The target was a helix-turn-helix transcriptional regulator from Pseudomonas, possibly just one domain of the protein. The site lay across its helices and adjoining loops, where charged side chains mingled with exposed hydrophobic ones.

Target sequence: MVLLPGLSKPRRNRLAKAKALSEKELEVLRWARAGKTVWEISVIREVSQATVKHHLRNIYHKLGVSNRAHAVGEAVSRGLV

The starting binder, an antibody Fv: VH: QVQLVQSGAEVKKPGSSVKVSCKASGGSLSYYGISWVRQAPGQGLEWMGWIRAADGSTNYAQKFQGRVIITADESSNTAYMELNSLKSEDTAVYYCAKRGRFGYSSSGYSSGGAFKIWGQGTMVTVSS VL: DIVLTQTPLSLPVSLGDQASISCRSSQSLLQNEWSTYLHWYLQKPGQSPKLLIYKVSNRASGVPDRFSGSGSGTDFTLKISRVEAEDLGVYFCSQGLSLLPVTFGAGTKLELK

In silico complex, binder last:
């Protein structure tokens, strides 16, 4: 099995040991997958937008990704959402 | 635990306006929404609209759009519902209600829209 | 708006009876949410409504275990295994989330025969 030059390498964060998402983080991610904005999620969750952003950053860290689109895609591929 | 205390009963003439207050105690309204729900005598419950005190966001039921104004004053921890152009069919008990949090701590989960905490109700009578 | 239809509108019982109240929605509540935001309230005479069940089947704090909720999609049921005097009143189902209009069923009056 040979890894050729130019093939995509595993991203460091996506291969890191993913920690389990909390129930709050799963709820945030499900709303993110449904296309809700940070503000809309803050209304649904009854928290500040800063708290929603904090949950998203934790999700990114736990999934080894850097943005919302990758977080949703990664979570779907793992069957988390 | 948050409690909601409403202003007293009102008797109004058709065409006038009423403004009902809902003061929260035992906790801040901040990011929790306050809804207004009314109940005509012998009738069911009818949601009127909602406000979030922290940013003043509102959402009104279509039936009341243009007649209802829901406001909040975060510094006094009080929400208000004003209904304009009153008619006899607006005679009802008006409730404020707050969604609950469930779980074992103050950081508990939202009820998903369920109203756990209700004001005592304010009777508004519209008669000529 | 989503219409909630409750049946029956009046439910005469004897104390100790099992009671069952139906709530049917005009649209599947699954389509709106991955959780189902269908709730049940009891309003006793002269009182504000009181939350009994949230999100289909979760009992609110202090609600006796003789109350149970079930259902999915469009069909939901509240059951009372043994009716007690303090259970008499009007039961409402509701649906909604803060971003969407909240609607209520018309109510079911649980009353003595």
């Amino acid at each position: 099995m040979v890894l050729l030059p130019g093939l995509s390498k595993p991203r460091r964060n996506r291969l890191a040991k993913a920690k389990a998402l909390s129930e709050k983080e799963l709820e945030v991610l499900r709303w993110a997958r449904a296309g809700k904005t940070v503000w809309e999620i803050s209304v649904i969750r009854e928290v500040s937008q800063a708290t929603v952003k904090h949950h998203l950053r934790n999700i990114y860290h736990k999934l080894g990704v850097s943005n919302r689109a990758h977080a949703v895609g990664e979570a779907v591929s793992r069957g988390l959402v | 635990q948050v409690q909601l205390v409403q202003s007293g009963a009102e008797v109004k003439k058709p065409g006038s306006s009423v403004k009902v207050s809902c003061k929260a105690s035992g906790g801040s309204l901040s990011y929790y929404g306050i809804s207004w729900v009314r109940q005509a005598p012998g009738q069911g419950l009818e949601w009127m609209g909602w406000i979030r005190a922290a940013d003043g966001s509102t959402n009104y039921a279509q039936k009341f759009q243009g007649r209802v104004i829901i406001t909040a004053d975060e510094s006094s921890n009080t929400a208000y519902m004003e209904l304009n152009s009153l008619k006899s069919e607006d005679t009802a008990v008006y409730y404020c209600a707050k969604r609950g949090r469930f779980g074992y701590s103050s950081s508990g989960y939202s009820s998903g829209g369920a109203f756990k905490i209700w004001g005592q109700g304010t009777m508004v009578t519209v008669s000529s | 708006d989503i219409v909630l239809t409750q049946t029956p509108l009046s439910l005469p019982v004897s104390l100790g009876d099992q009671a069952s109240i139906s709530c049917r929605s005009s649209q599947s509540l699954l389509q709106n949410e991955w959780s189902t935001y269908l709730h049940w309230y009891l309003q006793k005479p002269g009182q504000s409504p009181k939350l009994l069940i949230y999100k289909v089947s979760n009992r609110a704090s202090g609600v006796p275990d003789r109350f149970s909720g079930s259902g999915s999609g469009t069909d939901f049921t509240l059951k009372i295994s043994r009716v007690e005097a303090e259970d008499l009143g009007v039961y409402f189902c509701s649906q909604g989330l803060s971003l969407l209009p909240v609607t209520f069923g018309a109510g079911t009056k649980l009353e003595l025969k």

H: and L: mark the antibody's heavy and light chains, each numbered sequentially, and unprefixed residues belong to the target. All structures and binding outcomes here were computed, and none was measured. Each candidate was built on and compared with the reference, the best design up to that point.

## Candidate 1

The first replacements were H:D55E, L:Y37L and L:L99I. H:D55 had hydrogen-bonded to W39, L:Y37 had rested on W31, and L:L99 had packed against E40, V43 and I44.

Predicted affinity fell sharply, and no reliable binding pose emerged. Even modest changes in length or branching can upset a close fit, but the three effects could not be separated.

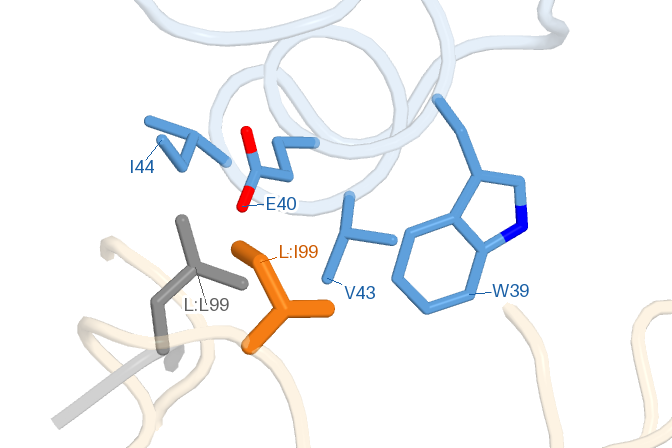
L:L99I beside W39, E40, V43 and I44, with the old side chain gray, the new one orange and target residues blue. Dashes in these pictures mark polar contacts in a single prediction; the discussion ignores those that don't recur across predictions.

## Candidate 2

Next came H:R52N, L:W34F and L:S98Q. H:R52 had hydrogen-bonded to S42 and the V47 backbone while leaning on V43. L:W34 had covered R30, W31 and A34, and L:S98 had grazed V43 and I44.

The result was a steep fall in predicted affinity, with the pose uncertain. Asparagine may have been too short to reproduce arginine's bonds.

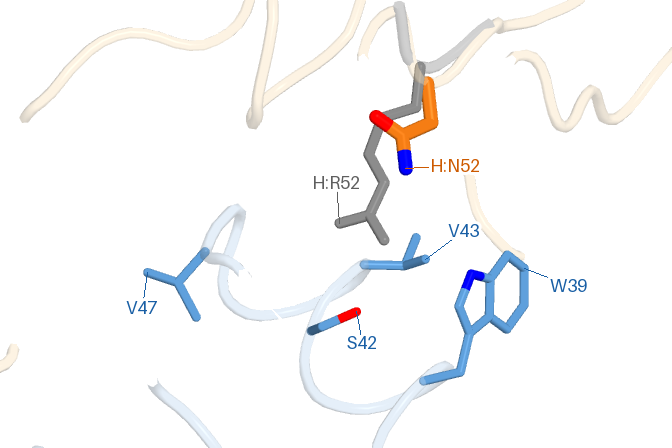
H:R52N overlaid on the reference pose near S42, V43 and V47.

## Candidate 3

H:R52W altered the same arginine, alongside H:S110Y and L:E33M. H:S110 had brushed I44, R45 and E46, while L:E33 had lain against W31.

Predicted affinity dropped a long way, and the antibody could not be placed dependably. Tryptophan offers bulk but only one side-chain hydrogen-bond donor, plausibly a poor substitute for arginine's several.

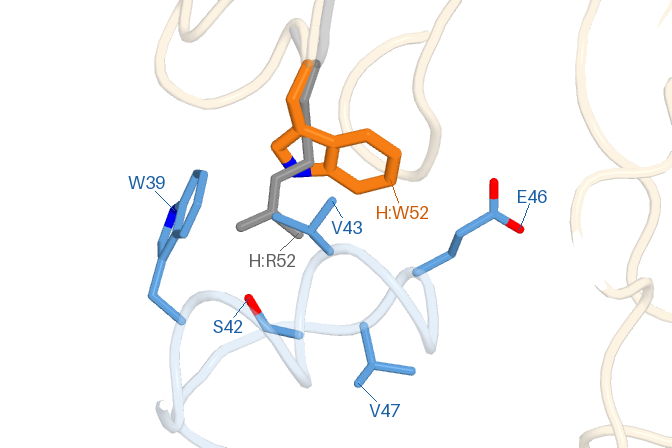
H:R52W overlaid on the reference pose near W39, S42, V43 and V47.

## Candidate 4

This candidate combined H:D55N, at the W39 hydrogen bond, with H:Y109F and H:S110P in the third heavy-chain loop. H:Y109 had packed on K24, and H:S110 had only skimmed the target.

Modelled affinity fell heavily, leaving no trustworthy pose to inspect. Proline might have distorted the loop, though the lost charge or hydroxyl could also have mattered.

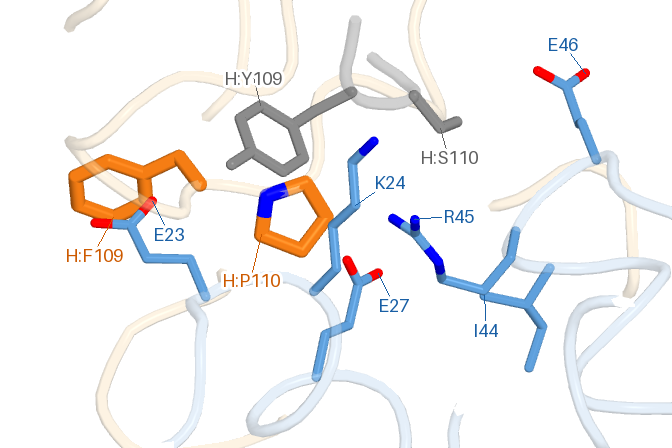
H:Y109F and H:S110P overlaid on the reference pose near K24, I44, R45 and E46.

## Candidate 5

Here the replacements were H:Y32Q, H:G108T and L:W34G. H:Y32 had touched E46, H:G108 had no lasting contact, and L:W34 had spanned R30, W31 and A34.

Predicted affinity rose, making this the new reference. H:Q32 still met E46, while H:T108 and L:G34 stayed clear of the target. L:N32 gained contact with A34, L:E33 with R30 and L:L99 with K36, although H:Y109 left K24. Removing the bulky tryptophan may have let its neighbours settle closer, but no replacement was tested alone.

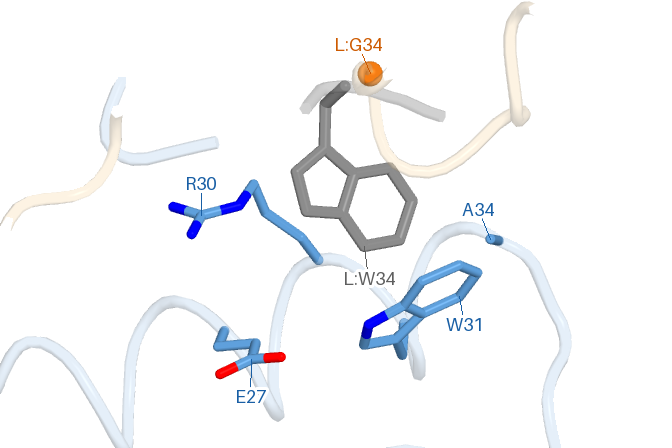
L:W34G beside R30, W31 and A34.

## Candidate 6

H:S105E and H:Y109T accompanied another try of L:Y37L. H:S105 had grazed E23, H:Y109 was now free of the target, and L:Y37 still rested on W31.

Predicted affinity declined. H:T109 brushed E27, but H:E105 and L:L37 held no contact, and L:L99 lost K36. Leucine probably could not supply the broad aromatic face that suited W31.

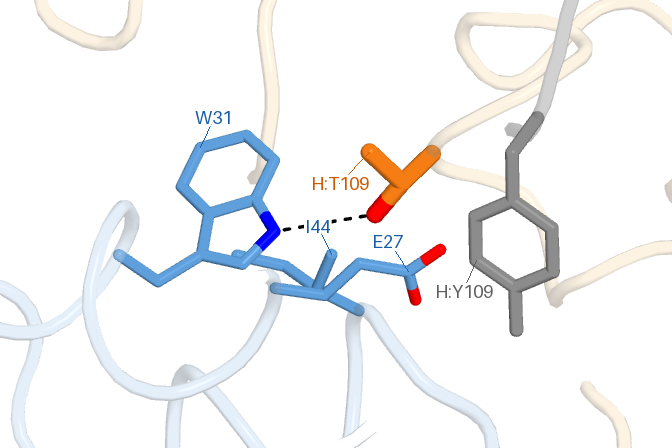
H:Y109T near E27, W31 and I44, with the reference overlaid on the new pose.

## Candidate 7

The next set was H:S105D, H:S111T and L:E33K. H:S105 had sat lightly against E23, H:S111 had no steady partner, and L:E33 had packed on R30 and W31.

Binding was predicted to weaken. H:D105 just reached K24 and H:T111 stayed unengaged, while L:K33 lost both contacts and L:N32 left A34. A positive charge was plausibly unwelcome near R30.

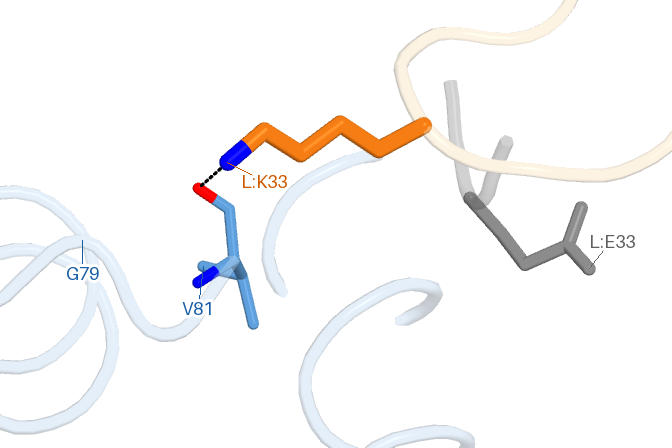
L:E33K near G79 and V81, with the reference overlaid on the new pose.

## Candidate 8

H:S105F changed the serine by E23, together with L:S98I and L:L99G. L:S98 had touched V43, and L:L99 had reached K36, E40, V43 and I44.

Predicted affinity held about level, so the reference stayed. H:F105 merely grazed E23 and L:G99 only brushed V43, but L:I98 packed on both V43 and I44. The isoleucine may have made up for the missing leucine by covering the same hydrophobic patch.

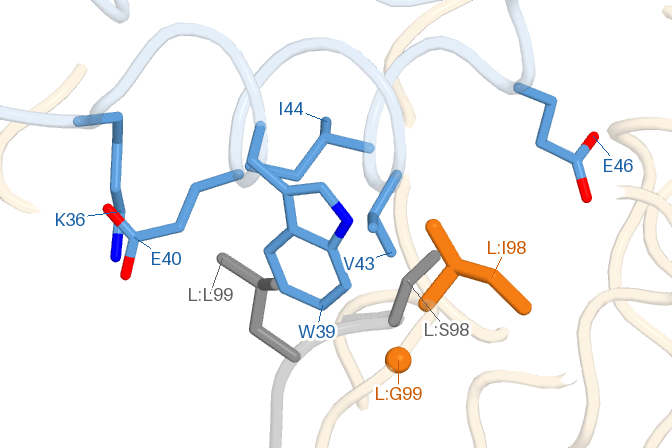
L:L99G and L:S98I beside K36, E40, V43 and I44.

## Candidate 9

This round brought H:Y31F, H:R52P and H:Y109F. H:Y31 had packed on V47 and S48, H:R52 had bonded to S42 and V47, and H:Y109 had no stable contact.

Computed affinity went down, and the pose shifted. H:F31 disengaged, H:P52 met E46 and H:F109 found W31. Other contacts formed, including a hydrogen bond from L:Q31 to K36, but those gained in candidate 5 disappeared. Proline's inability to donate hydrogen bonds probably contributed.

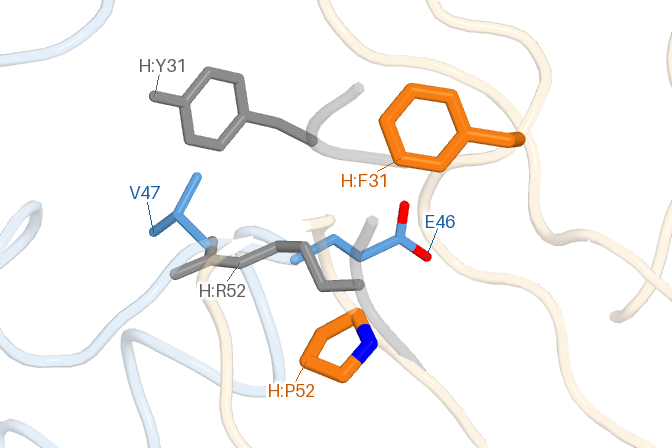
H:R52P and H:Y31F near E46 and V47, with the reference overlaid on the new pose.

## Candidate 10

H:S105D returned with H:S111G and L:S98K. These serines had, respectively, grazed E23, touched nothing steadily and packed on V43.

Predicted affinity fell, and none of the new residues held a contact. H:R101 and H:S110 gained hydrogen bonds to E46 and E27, but the H:G33 backbone lost its bond to E46. Charged lysine was likely a poor match for hydrophobic V43.

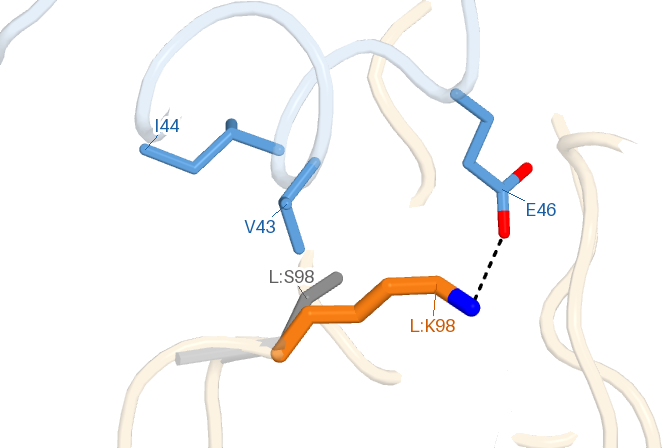
L:S98K near V43, I44 and E46.

## Candidate 11

H:Y31R replaced the tyrosine on V47 and S48, while H:Y104R and H:S106I changed two residues at the fringe of E23.

A large fall in predicted affinity followed, without a credible pose. Losing the ring against V47 was one possible cause, and adding two positive charges near an arginine-rich target was another.

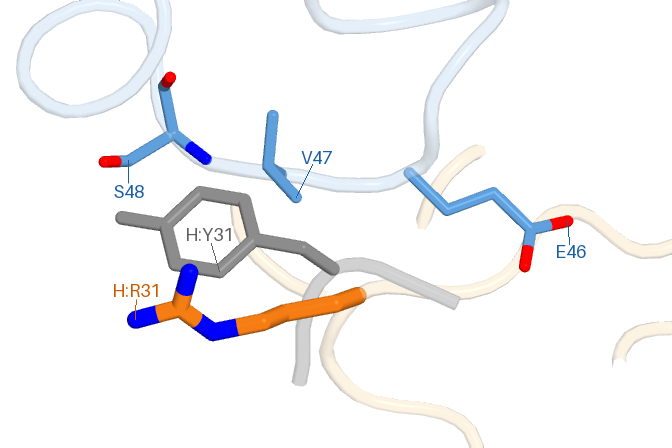
H:Y31R near E46, V47 and S48.

## Candidate 12

The replacements were H:G33N, H:R101L and L:S98A. H:G33 had bonded to E46 through its backbone, H:R101 had no persistent partner, and L:S98 had touched V43.

Predicted affinity plunged, and the pose was unresolved. The old contacts offered little explanation for so large a loss.

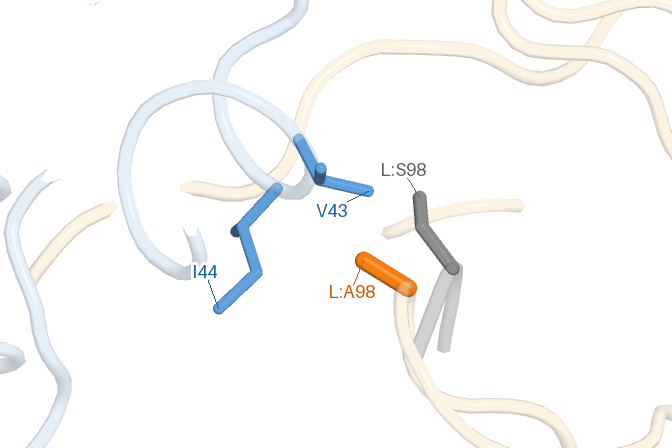
L:S98A overlaid on the reference pose near V43 and I44.

## Candidate 13

H:G33L came with H:S107D and L:G34Y. Of the old residues, only H:G33 had a steady contact, its backbone bond to E46.

Predicted affinity climbed, and this became the reference. In a shifted pose, H:L33 kept the backbone bond and added packing on E46, while L:Y34 lay against R30. H:R52 gave up V43 and V47, and L:N32 left A34. The new packing probably outweighed these losses and the like-charge approach of H:D107 to E27, though the credit could not be divided.

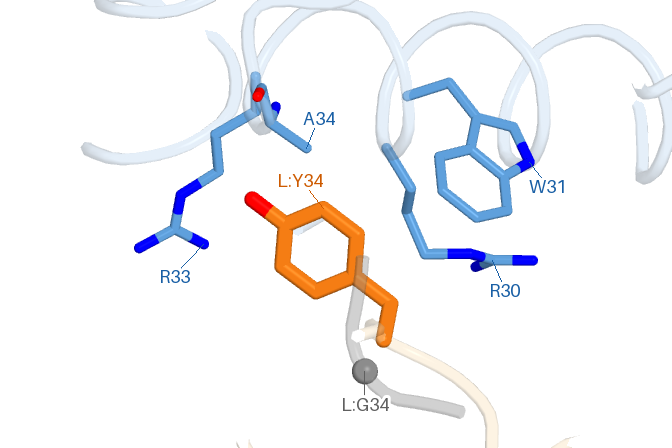
L:G34Y beside R30, W31, R33 and A34.

## Candidate 14

L:L97N, L:S98Y and L:L99F changed three adjacent loop positions. L:L97 had bridged W31 and I44, L:S98 had grazed V43 and I44, and L:L99 had covered K36, E40, V43 and I44.

Predicted affinity fell steeply. L:Y98 packed on I44 and L:F99 kept every partner except K36, but L:N97 lost both of its own. The added rings apparently could not compensate for a polar residue between two hydrophobic ones.

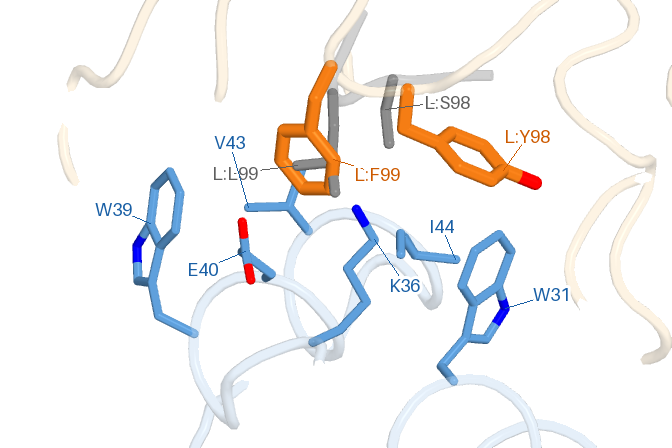
L:L99F and L:S98Y near W31, K36, E40, V43 and I44.

## Candidate 15

H:S57I and H:Y104D were joined by L:L99T. H:S57 had skimmed W39, H:Y104 had no steady contact, and L:L99 had packed around V43 and I44.

The expected loss of affinity was large. H:I57 packed on W39 and H:R101 gained backbone bonds to R45 and E46, but H:D104 and L:T99 made no lasting contact, and H:R52 lost the S42 backbone. Unlike in candidate 8, no larger neighbour stood in for the leucine, which may explain the difference.

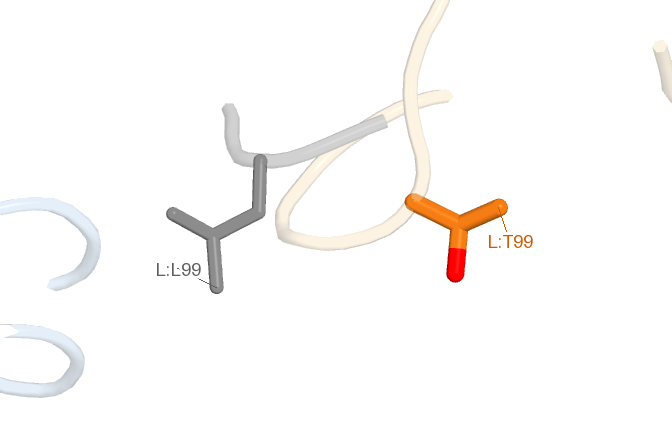
L:L99T with the reference overlaid on the new pose, and no target residue close enough to draw.

## Candidate 16

This candidate carried H:Y31G, H:S57N and H:D107T. H:Y31 had packed on V47 and S48, H:S57 had brushed W39, and H:D107 had sat near the like-charged E27.

Predicted affinity dropped substantially. H:G31 only grazed E46, H:N57 still brushed W39, and H:T107 had no steady partner. Easing the charge conflict and gaining contacts through H:R52, H:R99 and H:R101 seemingly could not offset the missing tyrosine.

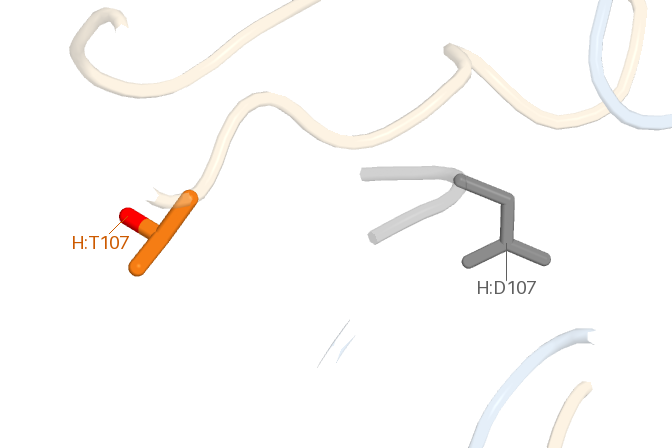
H:D107T with the reference overlaid on the new pose, and no target residue close enough to draw.

## What the target favored

Candidate 13 was the best design, with a confidently modelled interface and predicted affinity far above the start. It carried H:Y32Q, H:G33L, H:G108T, H:S107D and, by way of glycine, L:W34Y.

Final sequence: VH: QVQLVQSGAEVKKPGSSVKVSCKASGGSLSYQLISWVRQAPGQGLEWMGWIRAADGSTNYAQKFQGRVIITADESSNTAYMELNSLKSEDTAVYYCAKRGRFGYSSDTYSSGGAFKIWGQGTMVTVSS VL: DIVLTQTPLSLPVSLGDQASISCRSSQSLLQNEYSTYLHWYLQKPGQSPKLLIYKVSNRASGVPDRFSGSGSGTDFTLKISRVEAEDLGVYFCSQGLSLLPVTFGAGTKLELK

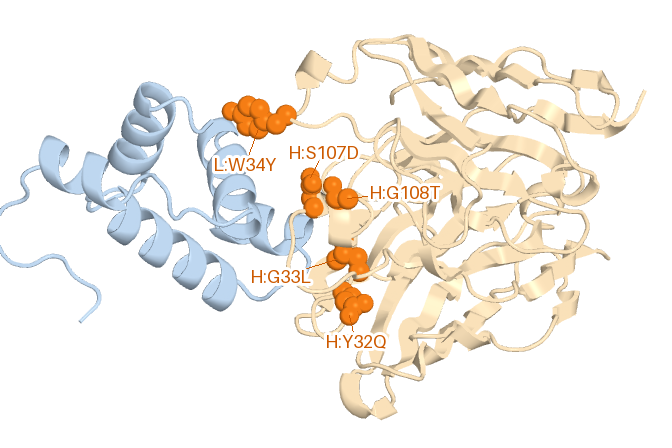
The final complex, with the target pale blue, the binder pale orange and side chains that differ from the start as orange spheres.

Because replacements always came in groups, lessons about single positions remained inferences. The predictions favored hydrophobic cover for W31, V43 and I44, supplied by leucines at L:97 and L:99 and the rings of L:Y37 and H:W50. Isoleucine at L:98 appeared able to stand in for the second leucine. Tyrosines suited the edges, with H:Y31 on V47 and S48 and L:Y34 on R30.

Arginines provided the polar anchors. H:R52 hydrogen-bonded to S42, while H:R99 bonded to the I44 backbone and formed a salt bridge with E46, which H:L33 also held through packing and a backbone bond.

Every candidate that replaced H:R52, H:Y31 or L:Y37 lost predicted affinity. The predictions likewise argued against lysine at L:33 or L:98, and against small polar residues in place of the leucines covering the V43 and I44 patch.